# Fitting an antibody to an acidic site on an Imm33 domain

How does an antibody grip a surface where acidic side chains sit among aromatic rings and exposed loop backbone? Carboxylates are costly to pull out of water, nonpolar patches need a matching shape, and buried backbone needs hydrogen-bond partners. This site on a bacterial protein, the immunity protein Imm33 domain-containing protein, poses all of these problems together.

The target sequence: MNKKFKLSADEIGPVATGFGSCFASDHITVEGRKVGFMYREAPDNELDSGWRFLSGLETQEYLDNPDHLSIYDVNTIANYDASIAKHLTASVGSAFAKAENGEFIEEAAPSDPDA

The starting antibody Fv: VH: EVQLVESGGGLVQPGGSLRLSCAASGFSIRYFGMNWVRQAPGKGLEWVGEIEFVLLNPTTHYAESVKGRFTISRDDSKNSLYLQMNSLKTEDTAVYYCARDPGFLRFRRRKKPRADPWGQGTTVTVSS VL: DIVMTQTPLSLSVTPGQPASISCKSSQSLDSDSGYTSLNWVLQKPGQSPQRLIYEVSNRYSGVPDRFSGSGSGTDFTLKISRVEAEDVGVYYCMQTKSLYTFGQGTKLEIK

Each mutant makes one substitution in the parent sequence, meaning the best design so far. The structures and binding effects are all computed predictions, which only experiments could confirm. Antibody residues are marked VH or VL, and unmarked residues belong to the target. Numbering is sequential along each chain and follows no antibody scheme.

## 1. What does VH Leu56Ile do in CDR-H2?

VH Leu56Ile is expected to enhance affinity. Both residues form a backbone hydrogen bond with target Gly56 and rest against it, but isoleucine trades leucine's contact with Gly36 for one with Leu57. Branching closer to the backbone may suit this target loop better. The substitution joins the parent sequence.

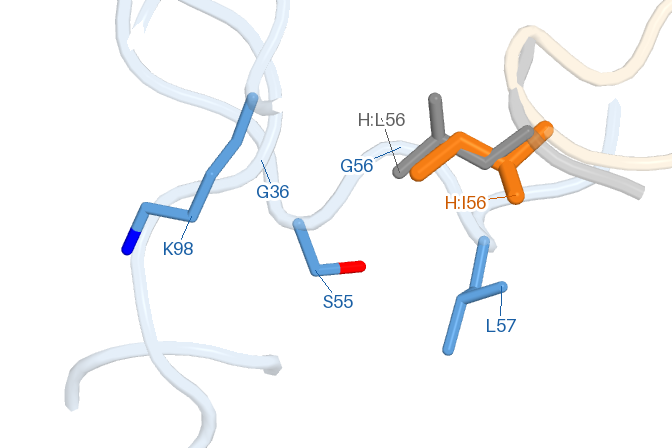
VH Leu56Ile, with the old side chain in gray, the new one in orange, and target residues including Gly36, Gly56 and Leu57 in blue. Only one of the repeated predictions is pictured each time, with dashes for its possible hydrogen bonds; some don't hold up in repeat predictions, and the text doesn't count them.

## 2. What follows the charge reversal VH Arg108Asp?

VH Arg108Asp is expected to hurt badly. This CDR-H3 arginine forms salt bridges with target Glu41 and Asp44, despite lying near Arg52. Aspartate loses them and puts a negative charge beside Asp44, probably turning attraction into repulsion. The bridge from VH Arg106 to Asp64 also disappears.

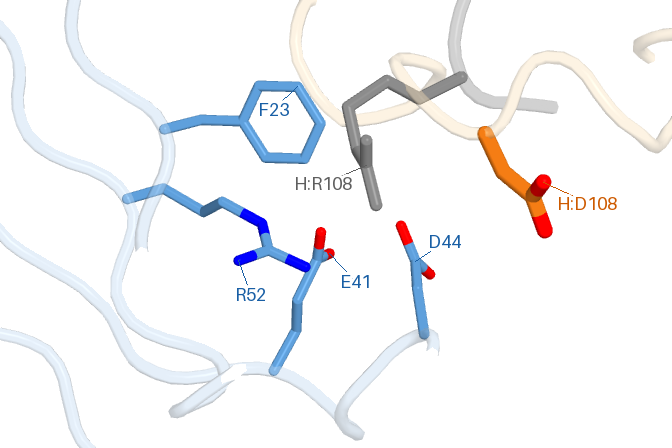
VH Arg108Asp with target Phe23, Glu41, Asp44 and Arg52.

## 3. How does the aromatic ring of VH Arg114Phe fare?

VH Arg114Phe is expected to reduce affinity sharply. From CDR-H3, the arginine hydrogen-bonds to the backbone of target Pro113 and, through its own backbone, to Asp114. Phenylalanine makes no lasting contact. Losing this hold on the target's tail seems to outweigh a new contact between VL Tyr35 and Asp64.

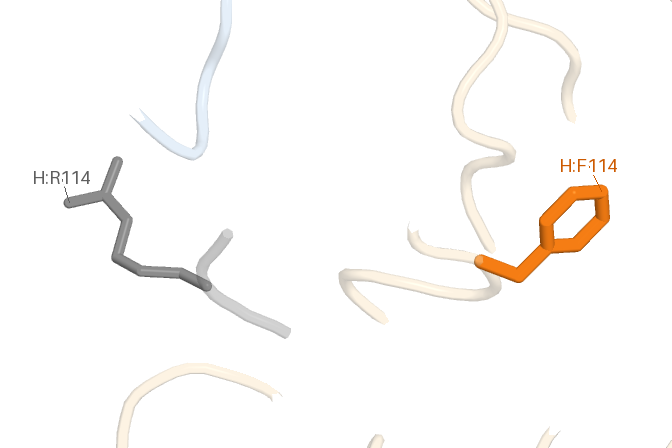
VH Arg114Phe, with the parent antibody laid onto the mutant's pose.

## 4. Does VL Ser98Asn make a difference?

VL Ser98Asn is expected to leave affinity about the same. Neither residue at this CDR-L3 position steadily touches the target, so exchanging one small polar group for another probably matters little. The parent sequence keeps serine.

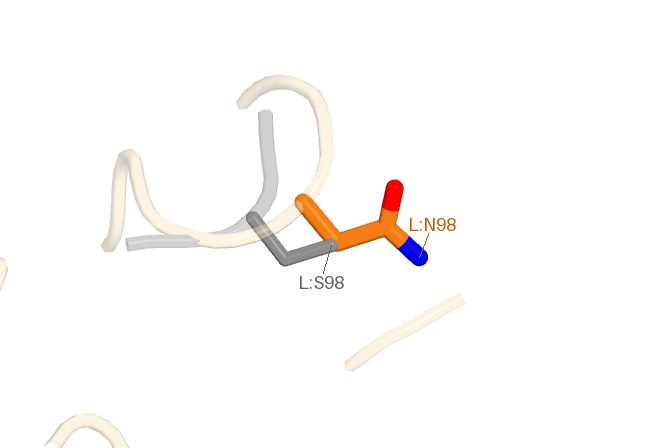
A close-up of VL Ser98Asn.

## 5. What comes of VH Phe32Met in CDR-H1?

VH Phe32Met is expected to hurt. Phenylalanine lies against target Pro113, whereas methionine finds no stable partner, and VH Val2 loses touch with that proline too. Aromatic faces pair well with proline rings, an arrangement that a flexible chain probably cannot reproduce here.

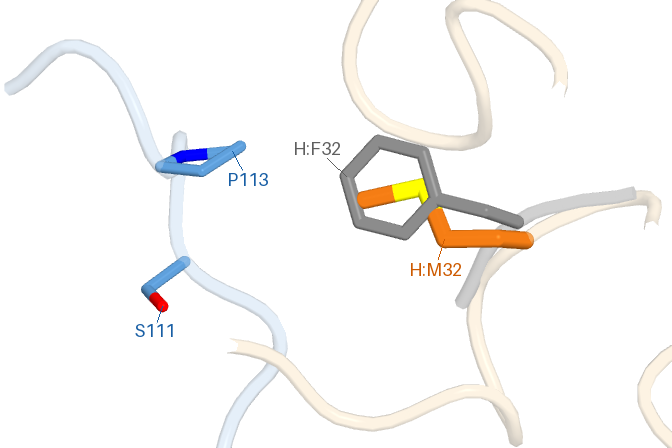
VH Phe32Met with target Ser111 and Pro113.

## 6. How does CDR-H3 respond to VH Lys111Pro?

Lower affinity is expected from VH Lys111Pro. Lysine rests on Ala115, the target's last residue, and hydrogen-bonds to its backbone. Proline has no hydrogen-bond donor and only grazes Asp114. New hydrogen bonds from VH Gly103 to Gln60 and from VL Tyr35 to Asp64 apparently do not compensate.

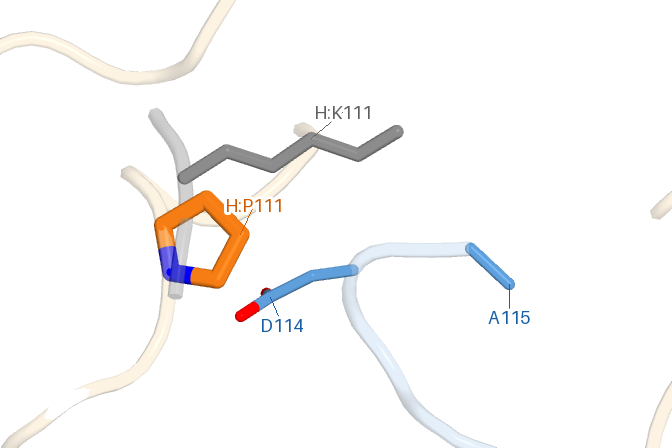
VH Lys111Pro with target Asp114 and Ala115.

## 7. What happens when VH Phe53Ile trades a ring for a branch?

VH Phe53Ile is expected to reduce affinity greatly. Either residue at this CDR-H2 position meets target Gln60. Elsewhere, VH Ile56 shifts from Leu57 to Gly36, VH Val2 leaves Pro113, and VH Gly103 gains a hydrogen bond to Gln60. The ring may help seat the loop, but the contacts do not explain so large a loss.

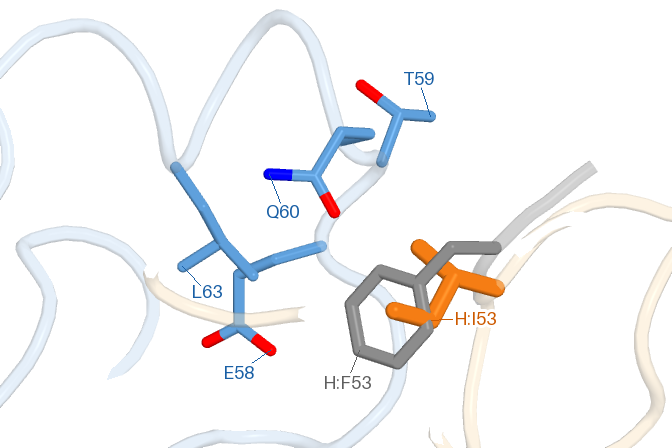
VH Phe53Ile with target Glu58, Thr59, Gln60 and Leu63.

## 8. What does moving a methyl group do in VH Leu55Ile?

VH Leu55Ile is expected neither to help nor to hurt appreciably. In CDR-H2, both isomers nestle against target Phe37 and Gly56 and form a backbone hydrogen bond with the glycine. The patch seems to accept either shape, and leucine stays in the parent sequence.

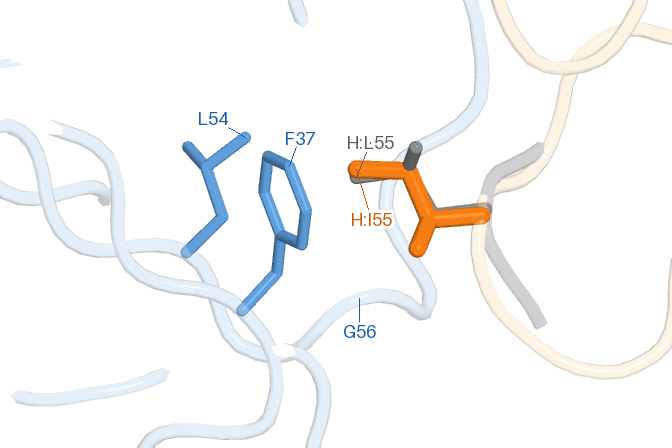
VH Leu55Ile with target Phe37, Leu54 and Gly56.

## 9. How does the same position take VH Leu55Asp?

VH Leu55Asp is expected to hurt severely. Leucine covers target Phe37 and Gly56, but the mutant cannot be placed reliably on the target, so its contacts are unknown. A likely cause is that a short, water-loving side chain cannot replace leucine against an aromatic ring.

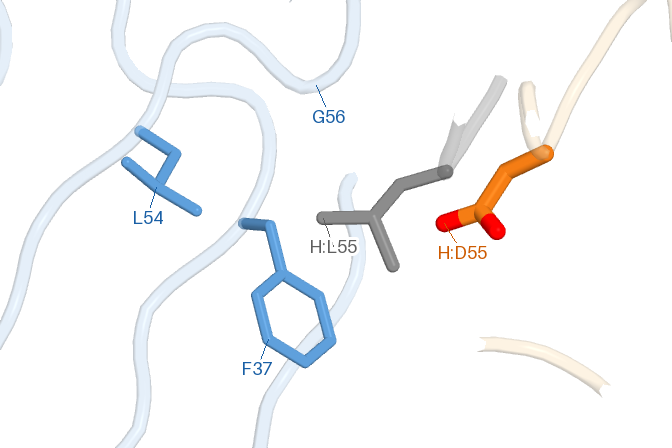
VH Leu55Asp laid onto the parent's pose, with target Phe37, Leu54 and Gly56.

## 10. What does the added side chain of VH Gly103Gln do?

VH Gly103Gln is expected to reduce affinity. Glycine only brushes target Gln60, while glutamine presses against it. Contacts also form between VH Phe107 and Phe23 and between VL Tyr35 and Asp64, but VH Phe104 loses Leu54. Glycine may allow a CDR-H3 shape that is worth more than the added contacts.

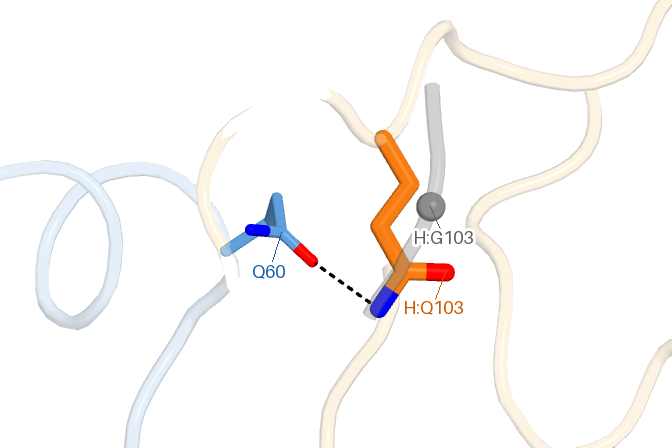
VH Gly103Gln with target Gln60.

## 11. What is the effect of VH Arg109Ser?

VH Arg109Ser is expected to hurt. The contacts offer little explanation: this CDR-H3 arginine has no steady partner in the parent sequence, and serine merely skims target Asp112. Arginine does form a salt bridge with Asp112 in the starting design, so loose attraction to the acidic tail may matter.

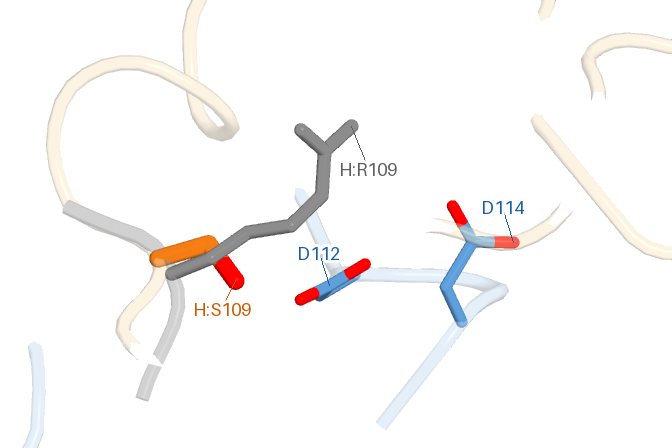
VH Arg109Ser with target Asp112 and Asp114.

## 12. How does the small hydroxyl of VH Leu55Ser fare?

A large drop in affinity is expected for VH Leu55Ser. Where leucine sits on target Phe37 and Gly56, serine gives no trustworthy model of the complex. Since neutral serine shares aspartate's fate and isoleucine is tolerated, the position probably needs nonpolar bulk.

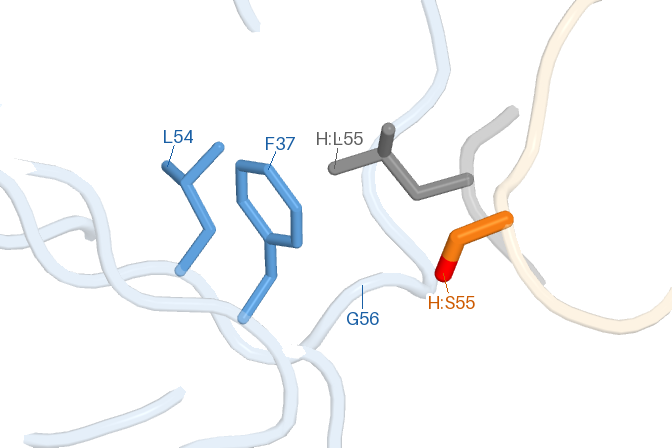
VH Leu55Ser laid onto the parent's pose, with target Phe37, Leu54 and Gly56.

## 13. What does VH Asp116Pro do at the base of CDR-H3?

VH Asp116Pro is expected to help. The aspartate lies close to target Asp114, another negative charge, while proline is neutral and touches it only lightly. Relief of repulsion is a plausible reason, though loop stiffening could contribute. VH Arg114 also gains a backbone-to-backbone hydrogen bond with Asp114. The proline is carried forward alongside VH Ile56.

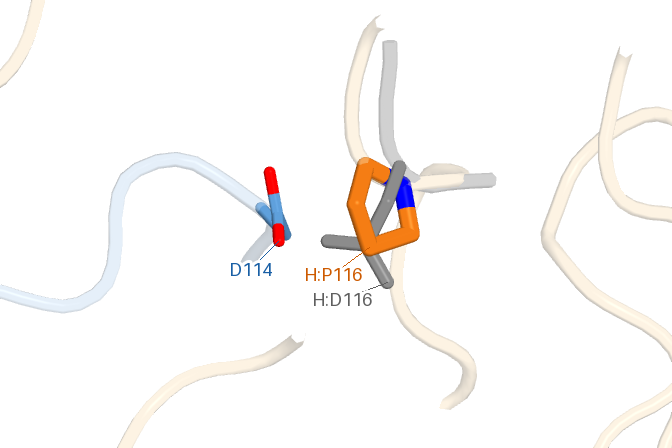
VH Asp116Pro with target Asp114.

## 14. What does a larger ring bring in VH Tyr31Trp?

VH Tyr31Trp is expected to reduce affinity substantially. This CDR-H1 tyrosine fits against target Phe37, Ala108, Ala109 and Pro110, and hydrogen-bonds to Glu107 and the Ala108 backbone. Tryptophan touches Phe37, Glu107 and Pro110 but loses the hydrogen bonds and the alanine contacts. The site appears to suit both tyrosine's size and its hydroxyl.

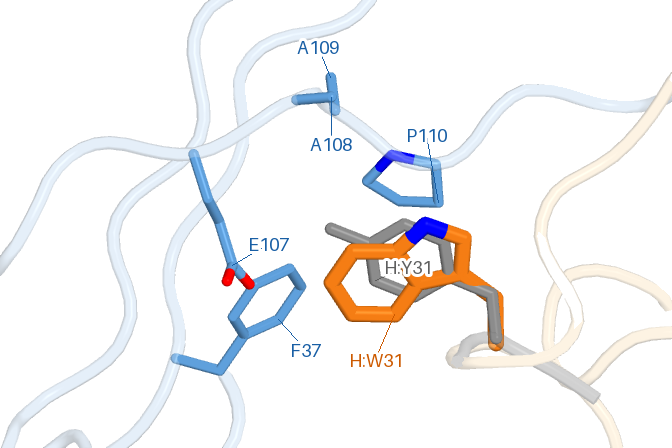
VH Tyr31Trp with target Phe37 and Glu107 through Pro110.

## 15. What happens when VH Ile56Glu introduces a charge?

VH Ile56Glu is expected to hurt a great deal. Isoleucine sits against target Gly56 and Leu57, with a backbone hydrogen bond to the glycine. Glutamate hardly touches either and loses that bond, while VH Phe53 parts from Gln60. The carboxylate probably prefers water to this nonpolar spot, unsettling the loop.

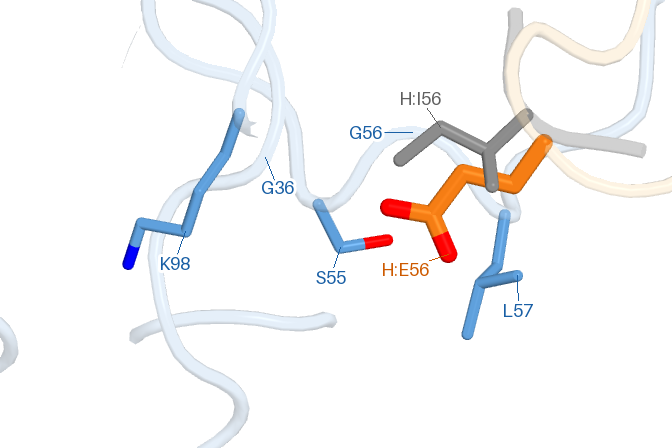
VH Ile56Glu with target residues including Ser55, Gly56 and Leu57.

## 16. How does CDR-H1 take VH Ser28Ile?

VH Ser28Ile is expected to enhance affinity. Serine makes no persistent contact, whereas isoleucine reaches target Ala108. The new nonpolar contact seems to outweigh those lost elsewhere, including the packing of VH Tyr31 against the same alanine. This substitution enters the parent sequence.

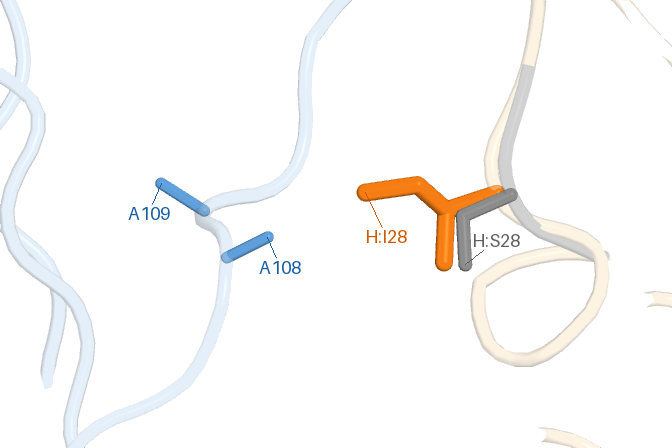
VH Ser28Ile with target Ala108 and Ala109.

## 17. What does VH Leu55Ile do in the updated parent sequence?

With VH Pro116 and VH Ile28 present, VH Leu55Ile is again expected to leave affinity essentially unchanged. Isoleucine preserves leucine's contacts with target Phe37 and Gly56, including the backbone hydrogen bond. VH Tyr31 settles back against Ala108 without evident benefit, and leucine is retained.

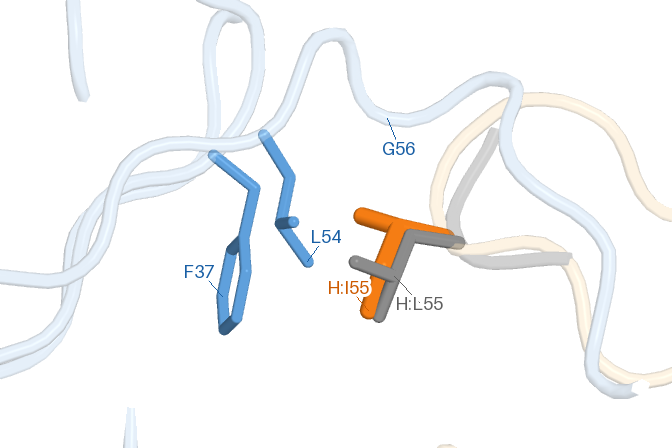
VH Leu55Ile shown with target Phe37, Leu54 and Gly56.

## What this target wants from a binder

The best design of the series combines VH Ser28Ile, VH Leu56Ile and VH Asp116Pro. It is expected to bind far better than the start, and its interface is modelled with confidence.

Its sequence: VH: EVQLVESGGGLVQPGGSLRLSCAASGFIIRYFGMNWVRQAPGKGLEWVGEIEFVLINPTTHYAESVKGRFTISRDDSKNSLYLQMNSLKTEDTAVYYCARDPGFLRFRRRKKPRAPPWGQGTTVTVSS VL: DIVMTQTPLSLSVTPGQPASISCKSSQSLDSDSGYTSLNWVLQKPGQSPQRLIYEVSNRYSGVPDRFSGSGSGTDFTLKISRVEAEDVGVYYCMQTKSLYTFGQGTKLEIK

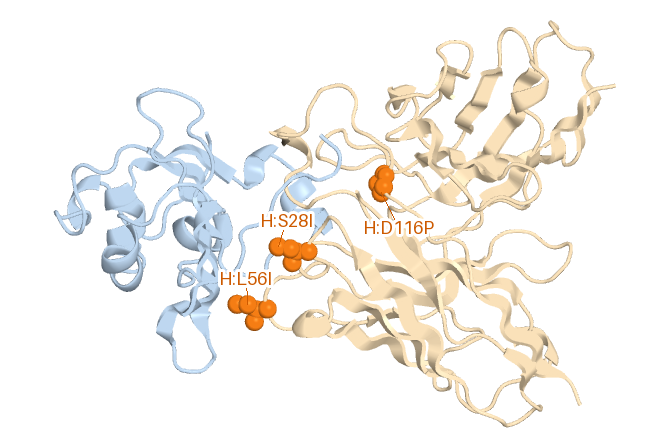
The whole final complex, with the target in pale blue, the antibody in pale orange, and side chains that differ from the start as orange spheres.

VH carries nearly all of the modelled interface. Around target Phe37, Gly56 and Leu57, the predictions favor branched nonpolar residues that keep their backbone hydrogen bonds: leucine or isoleucine at VH 55, and isoleucine at VH 56. They also favor isoleucine at VH 28, against Ala108. The preferred rings are tyrosine at VH 31, which both packs and hydrogen-bonds, and phenylalanine at VH 32 and VH 53.

Facing the target's acidic loops and tail, the predictions favor a positive CDR-H3, above all VH Arg108 and VH Arg114, supported by VH Arg109 and VH Lys111. In that loop they also prefer glycine at VH 103 and neutral proline at VH 116.

They argue against placing carboxylates beside the target's own, putting polar side chains on its nonpolar patch, and assuming that a well-fitted ring can be replaced by any other hydrophobic group.